The target is a TFIIB-type domain-containing protein from Terriglobia, with this sequence: MKTRKLEIACPQCGSKEVFYSCTPGCCFNHVCSDCGTTFEPATTATGRTAQGIIPPDPLPDATDPTAECARCTSTEVYMTPDGACVCAKCGSLLTLELTEIAPG

Its binder is a helical, 91-residue minibinder that starts as: NPPSPFEFSEREIRELRRMLLNRYGVSEKELEELMRLFYKARDALIRNRVYTEKDFFRVLKENLSPEERKLFLRYLFHAFIRALRAWQAAQ

Backbone model:
Amino acid sequence: MKTRKLEIACPQCGSKEVFYSCTPGCCFNHVCSDCGTTFEPATTATGRTAQGIIPPDPLPDATDPTAECARCTSTEVYMTPDGACVCAKCGSLLTLELTEIAPG
Amino acid sequence: NPPSPFEFSEREIRELRRMLLNRYGVSEKELEELMRLFYKARDALIRNRVYTEKDFFRVLKENLSPEERKLFLRYLFHAFIRALRAWQAAQ
């Protein structure tokens, strides 16, 4: 199955201008360029798996949205053609939840 | 006019350079470009008397290109927003 990079919209304003903005190895915080809302995506495993996963071409760059697979901790998490999430490393089908980060 | 939150010391700038090289793993060429962007953003924020987060995002949008904003948010945002929030907390 062909995949796309993660599409994440700002939970406050709906903007697609959101970027991964955390020190590597520290967190998965993202920031909305339009309103400044900071939030973190988290995944949950559905218990189902898929096979034949084709990563996006080109792969996401360092600024593109990223998330961690709840099953295997891989960051190779992408969108399926029907808008779900899948881990390309373990094949886990995932759901994505966004948690807004309060300042301070 | 109060002092700007963004008057980073030489020590803070050296620590940022080290973090970009060691934690983010940027090349020397990328580091040069990111430091140019650092000073461009700093100078715009100081010149525009930015003391709030609303003005911070507005001024960055007005002064940085879309590509520059993308790189700023990935590599530099943490340093700048931390400085602003620390300054605000001290008021």

The site on the target combines strand residues, including F19 to T23, V31 and G36, with loop residues such as E17, P24, S33, D34 and D61 to D64. Every structure and every verdict on binding here is computed, not measured. Each round mutates the baseline, the best binder so far.

Round 1 tries R69Y in binder helix 4, replacing an arginine that hydrogen-bonds to target S33. Predicted affinity decreases. The variant has no reliable pose, but a rigid ring may be a poor substitute for a flexible, charged chain.

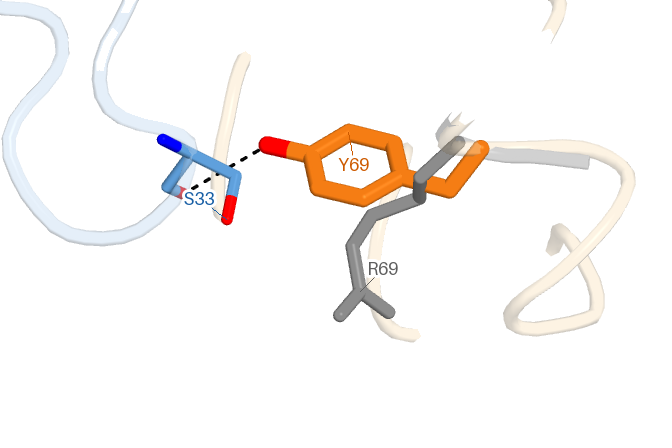
R69Y beside target S33, with the old side chain gray, the new one orange and target residues blue. Dashes in these pictures mark polar contacts in a single prediction; some don't hold up in repeat predictions, and the text doesn't count them.

Round 2 combines R74Q/F77D/H78N. Binder R74 lies against target Y20, A62 and T63 and hydrogen-bonds to the C22 and A62 backbones; binder F77 covers target V31, and binder H78 grazes target T23. The variant scores far below the baseline. Its placement is uncertain, though putting a charge against valine is plausibly costly.

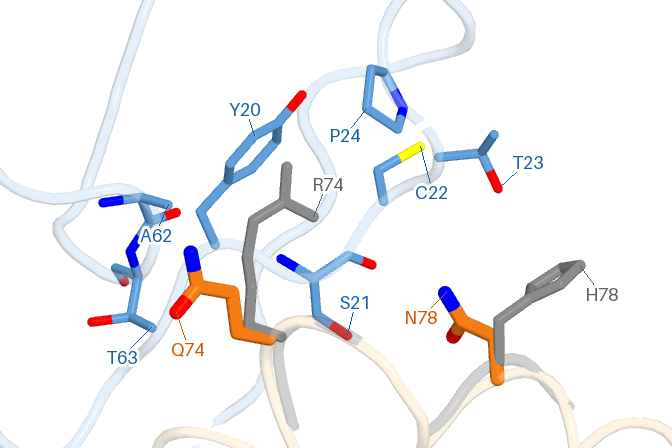
R74Q and H78N laid onto the baseline pose, near target Y20, T23 and A62.

Round 3, Y75M/F77Y/H78N, alters the ring on target V31 and two residues that only brush target A62 and T23. It is predicted to bind more weakly. Without a dependable model, the loss cannot be traced to any one mutation.

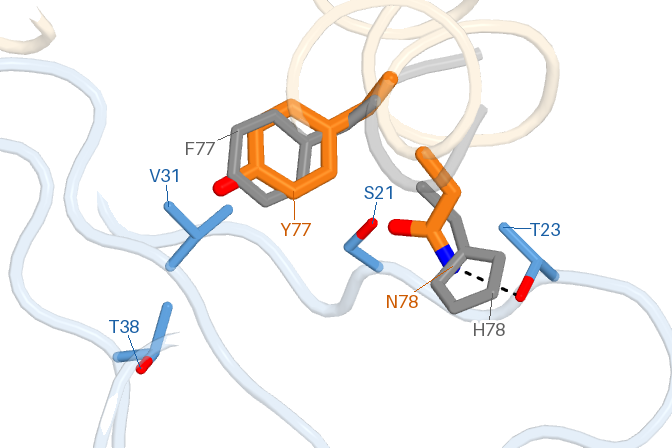
F77Y and H78N near target S21, T23 and V31.

Round 4 makes R69K/K70Y/R74Q. Besides the two arginines, it replaces binder K70, which rests on target F19 and T63 and forms a salt bridge with target D61. The set is predicted to destabilize the complex greatly. No clear pose emerges; losing two positive charges near an acidic loop may contribute.

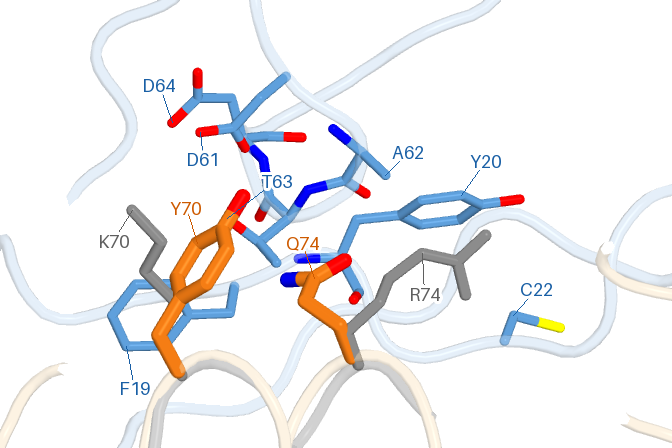
R74Q and K70Y laid onto the baseline pose, near target F19, Y20 and D61 to D64.

Round 5, K70A/F77M, changes that same lysine and the phenylalanine on target V31. It scores below the baseline. The geometry is unresolved, but alanine cannot form a salt bridge, and methionine may cover the valine less well.

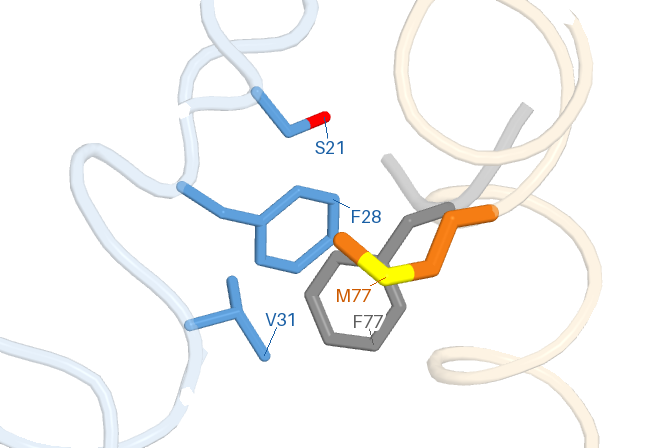
F77M near target S21, F28 and V31.

Round 6 tests Y24I/K70L/H78L, reaching into helix 1, where binder Y24 hydrogen-bonds to target T23 and leans on T23 and P24. Predicted affinity decreases sharply. The binder cannot be placed with confidence, though none of these aliphatic side chains could keep a polar contact.

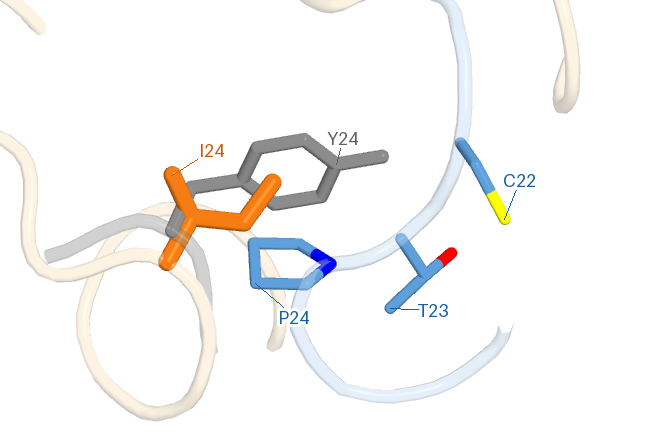
Y24I laid onto the baseline pose, near target C22, T23 and P24.

Round 7, R23V/R74E/F77H, revisits two helix 4 contacts and replaces binder R23, which touches target T23 and hydrogen-bonds to the P24 backbone. It is predicted to bind far more weakly. The pose is unreliable, but the target's acidic loop might repel the new glutamate.

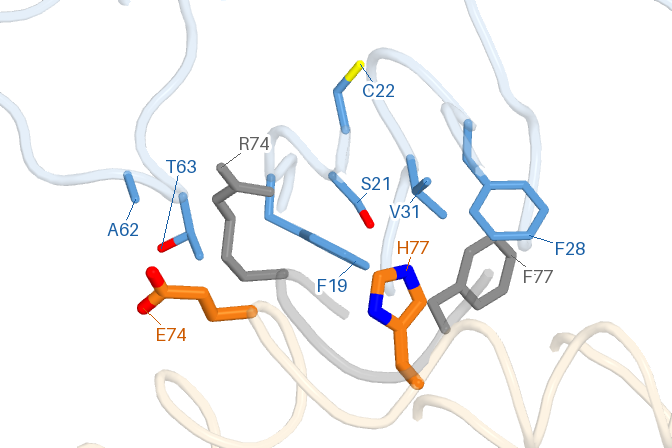
R74E and F77H near target C22, V31, A62 and T63.

Round 8 applies R23M/K70Y/Y75R to residues that meet target P24, D61 and, faintly, A62. It is expected to reduce affinity. No trustworthy contacts are available, although the hydrogen bond from binder R23 and the salt bridge from binder K70 are presumably gone.

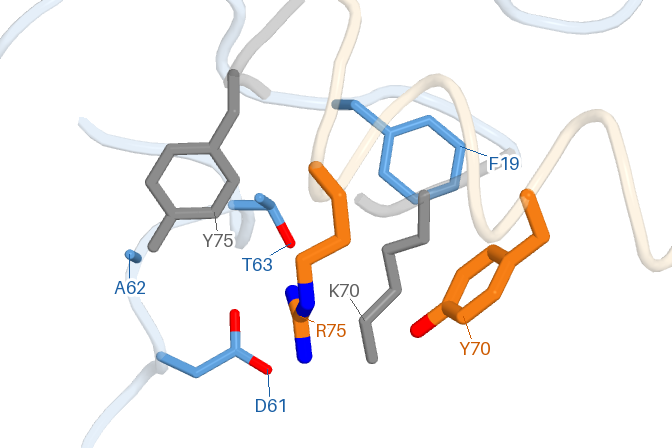
K70Y and Y75R near target F19, D61, A62 and T63.

Round 9, R23V/Y24R/K70E, changes both helix 1 residues on target T23 and P24 and reverses the charge facing target D61. It is predicted to destabilize the complex. Charge repulsion is a reasonable guess, with no firm pose to support it.

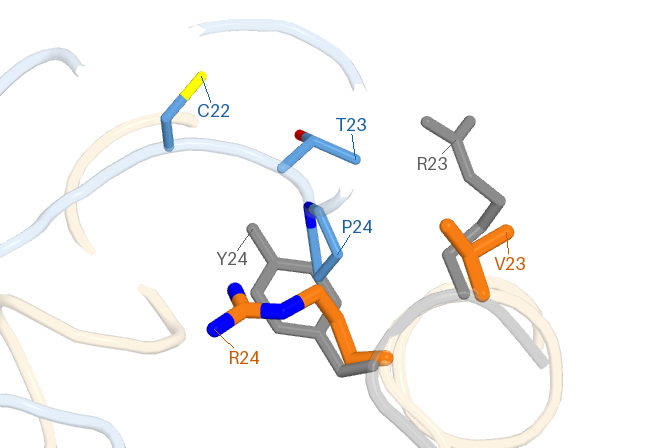
Y24R and R23V laid onto the baseline pose, near target C22, T23 and P24.

Round 10, still on the starting design, makes Y24R/K54Q/R74Q. Binder Y24 and R74 both hydrogen-bond to the target, while binder K54 has no lasting contact. The variant scores far below the baseline. Its pose is uncertain, but all three sets containing R74Q show large predicted losses, suggesting that glutamine serves this position poorly.

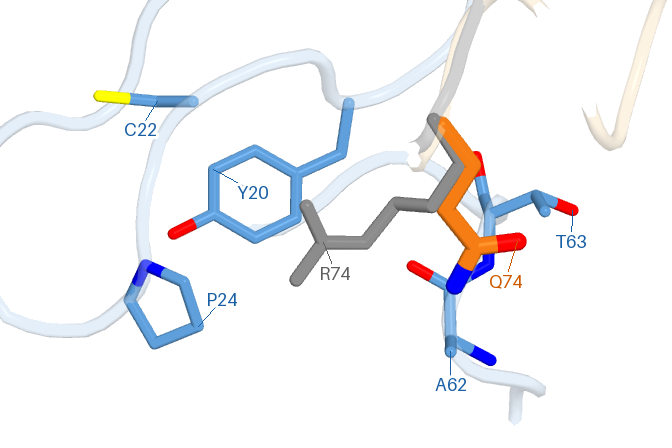
R74Q laid onto the baseline pose, near target Y20, C22, A62 and T63.

Round 11 combines L73Y/R74F/F77S. Binder L73 sits on target F19, V31 and S33, and its backbone hydrogen-bonds to target S21; the other two residues cover the target's Y20 patch and V31. Predicted affinity increases greatly, and this becomes the baseline.

Binder Y73 keeps the leucine's contacts. Binder F74 gives up the arginine's hydrogen bonds but lies against target Y20, C22, A62 and T63, while binder S77 only skims target S21. In helix 1, binder M19 and R23 gain packing on target P24, binder Y24 bonds to the target C22 backbone, and packing on target T23 is lost. The new rings probably fill the surface around target F19 and Y20 better, though no single mutation can take the credit.

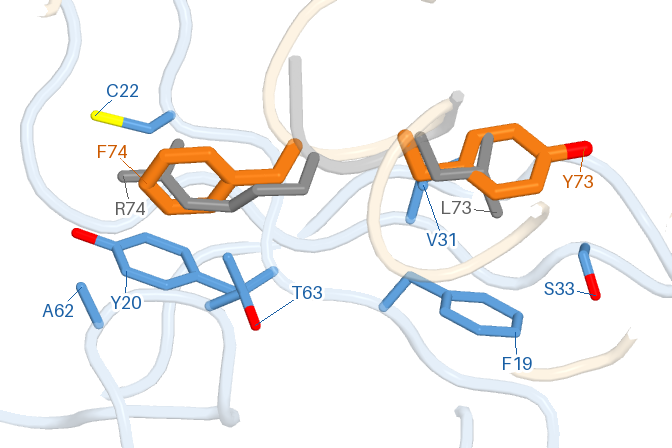
R74F and L73Y near target F19, Y20, V31, A62 and T63.

Round 12 makes R69K/F74Y. In this baseline, binder R69 forms a salt bridge with target E17 and rests on target F19, and binder F74 occupies the target's Y20 patch. The pair is predicted to stabilize the complex and is carried forward. Binder K69 keeps both contacts, and binder Y74 retains target Y20, A62 and T63 but not C22. Binder R85 also loses contact with target P103, so the contacts do not explain the gain.

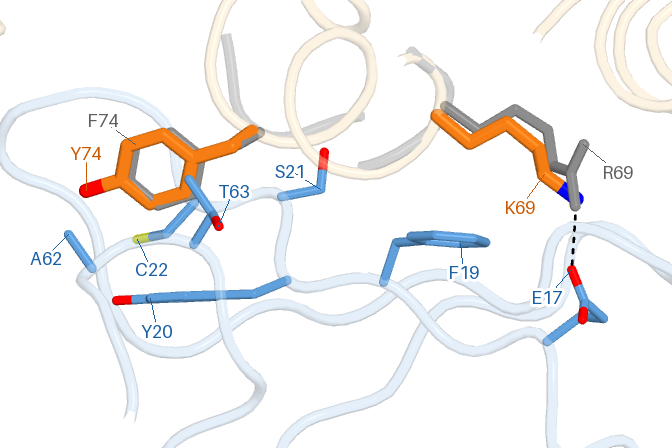
F74Y and R69K near target E17, F19, Y20 and A62.

Round 13, S77F, returns the starting residue to a position where serine now hydrogen-bonds to target S21. The variant is predicted to bind more tightly and becomes the baseline. The ring again covers target V31, and burying that nonpolar surface appears to be worth more than the hydrogen bond.

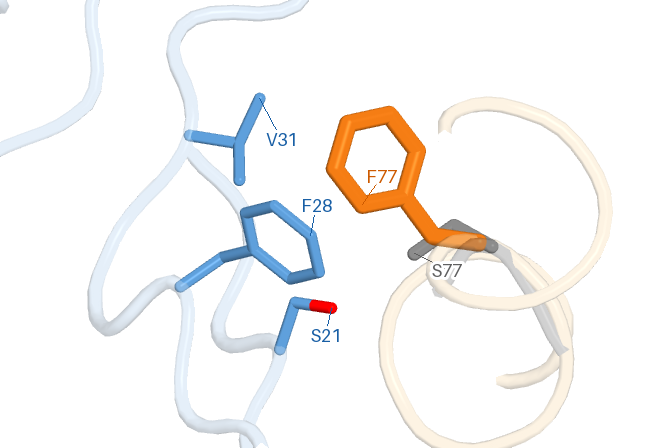
S77F near target S21, F28 and V31.

Round 14, R23E, reverses the charge of a residue lying on target P24. Predicted affinity is essentially unchanged, and the baseline stays. Glutamate hardly reaches the proline, which suggests that this contact contributes little.

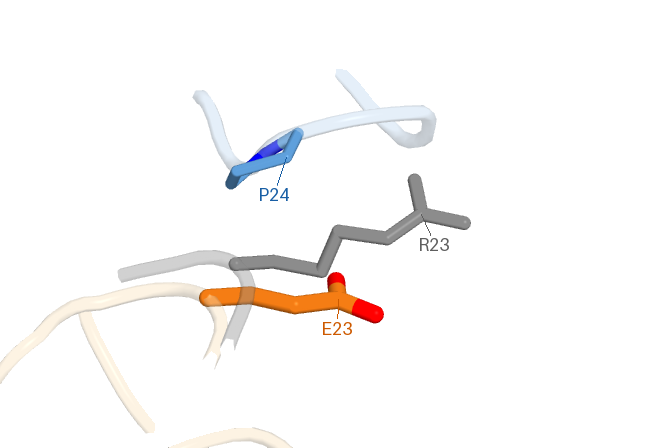
R23E beside target P24.

Round 15 tries P66Q, where the proline just brushes target F19. It scores level with the baseline and is not kept. Glutamine makes fuller contact with that ring, apparently without net benefit.

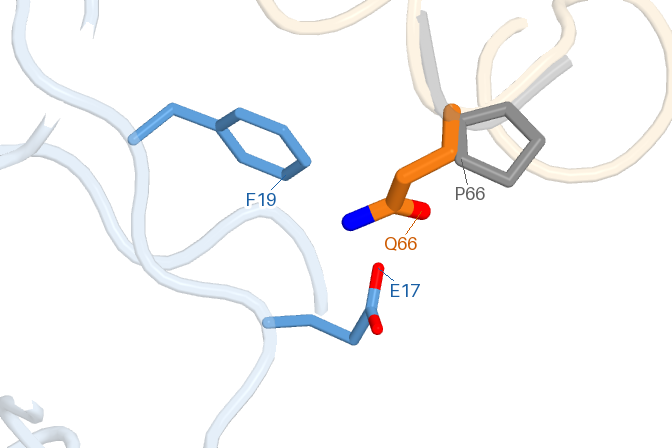
P66Q near target E17 and F19.

Round 16, K69W, replaces the lysine that pairs with target E17 and lies along target F19. It is expected to reduce affinity severely and is dropped. No reliable pose results, but tryptophan cannot form the salt bridge. Together with R69Y, this points to a preference for a flexible cation over a bulky ring.

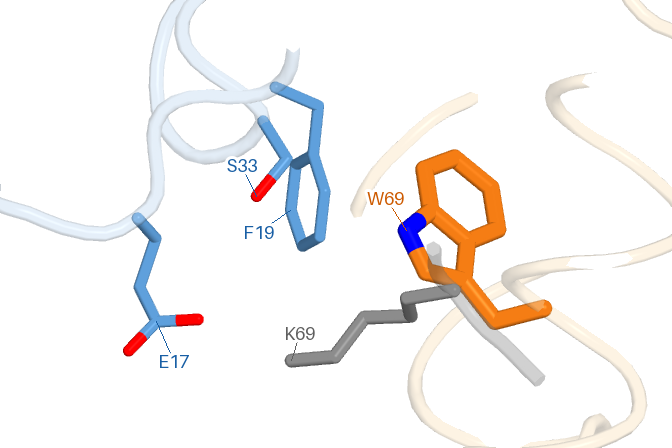
K69W near target E17, F19 and S33.

Round 17, Y74F, removes the hydroxyl from the ring on target Y20, A62 and T63. Predicted affinity holds about steady, so tyrosine stays. Phenylalanine keeps the same packing and adds a hydrogen bond between its backbone and that of target Y20. The hydroxyl seems dispensable, hinting that the gain in round 12 owes more to R69K.

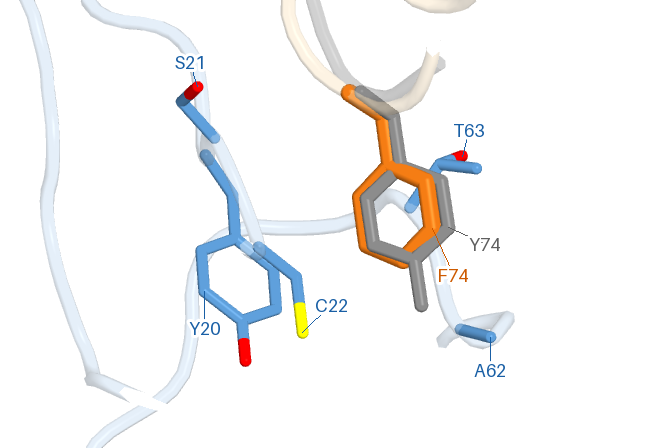
Y74F near target Y20, A62 and T63.

Round 18, A44V/Y74R, changes a helix 2 alanine with no persistent target contact, along with that same tyrosine. The variant is predicted to bind more weakly and is not adopted. Binder V44 makes no lasting contact either. Binder R74 regains its hydrogen bonds to the target C22 and A62 backbones, but binder K69 leaves target F19, and binder Y73 loses its backbone bond to target S21. A ring at position 74 may seat the helix better, although an effect of A44V cannot be excluded.

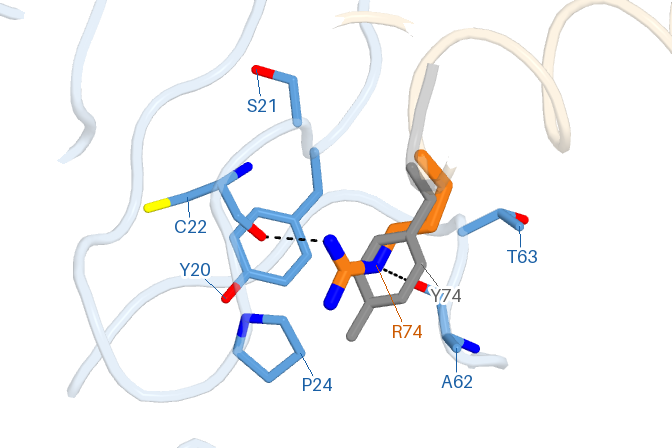
Y74R near target Y20, C22, A62 and T63.

The best design overall is the round 13 baseline, which differs from the start by R69K/L73Y/R74Y and is predicted to bind far more tightly, with a confidently modelled interface: NPPSPFEFSEREIRELRRMLLNRYGVSEKELEELMRLFYKARDALIRNRVYTEKDFFRVLKENLSPEEKKLFYYYLFHAFIRALRAWQAAQ

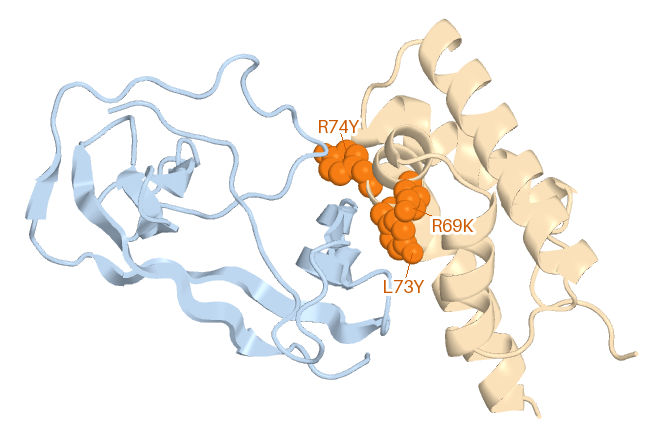
The final complex, with the target pale blue, the binder pale orange and side chains that differ from the start as orange spheres.

The predictions favor a binder whose helix 4 lays aromatic side chains across the target's strands. Position 74 suits phenylalanine or tyrosine against target Y20, A62 and T63, and position 77 suits phenylalanine on target V31. Tyrosine at 73 covers target F19, V31 and S33, though it is never tested alone.

Around this core, the modelled interface pairs lysines with acidic loop residues: binder K69 with target E17, binder K70 with target D64, and binder K61 with target D34. Binder Y24 holds target C22 to P24, and binder F57 covers target V31, S33 and G36. Positions 57 and 61 are never varied, and 24 and 70 change only in combinations, all of which score lower. Positions 23 and 66 each tolerate the single mutation tried.

The predictions argue against aromatic residues at 69 and serine at 77 and, on the evidence of combined mutations, against glutamine or glutamate at 74 and aspartate or histidine at 77.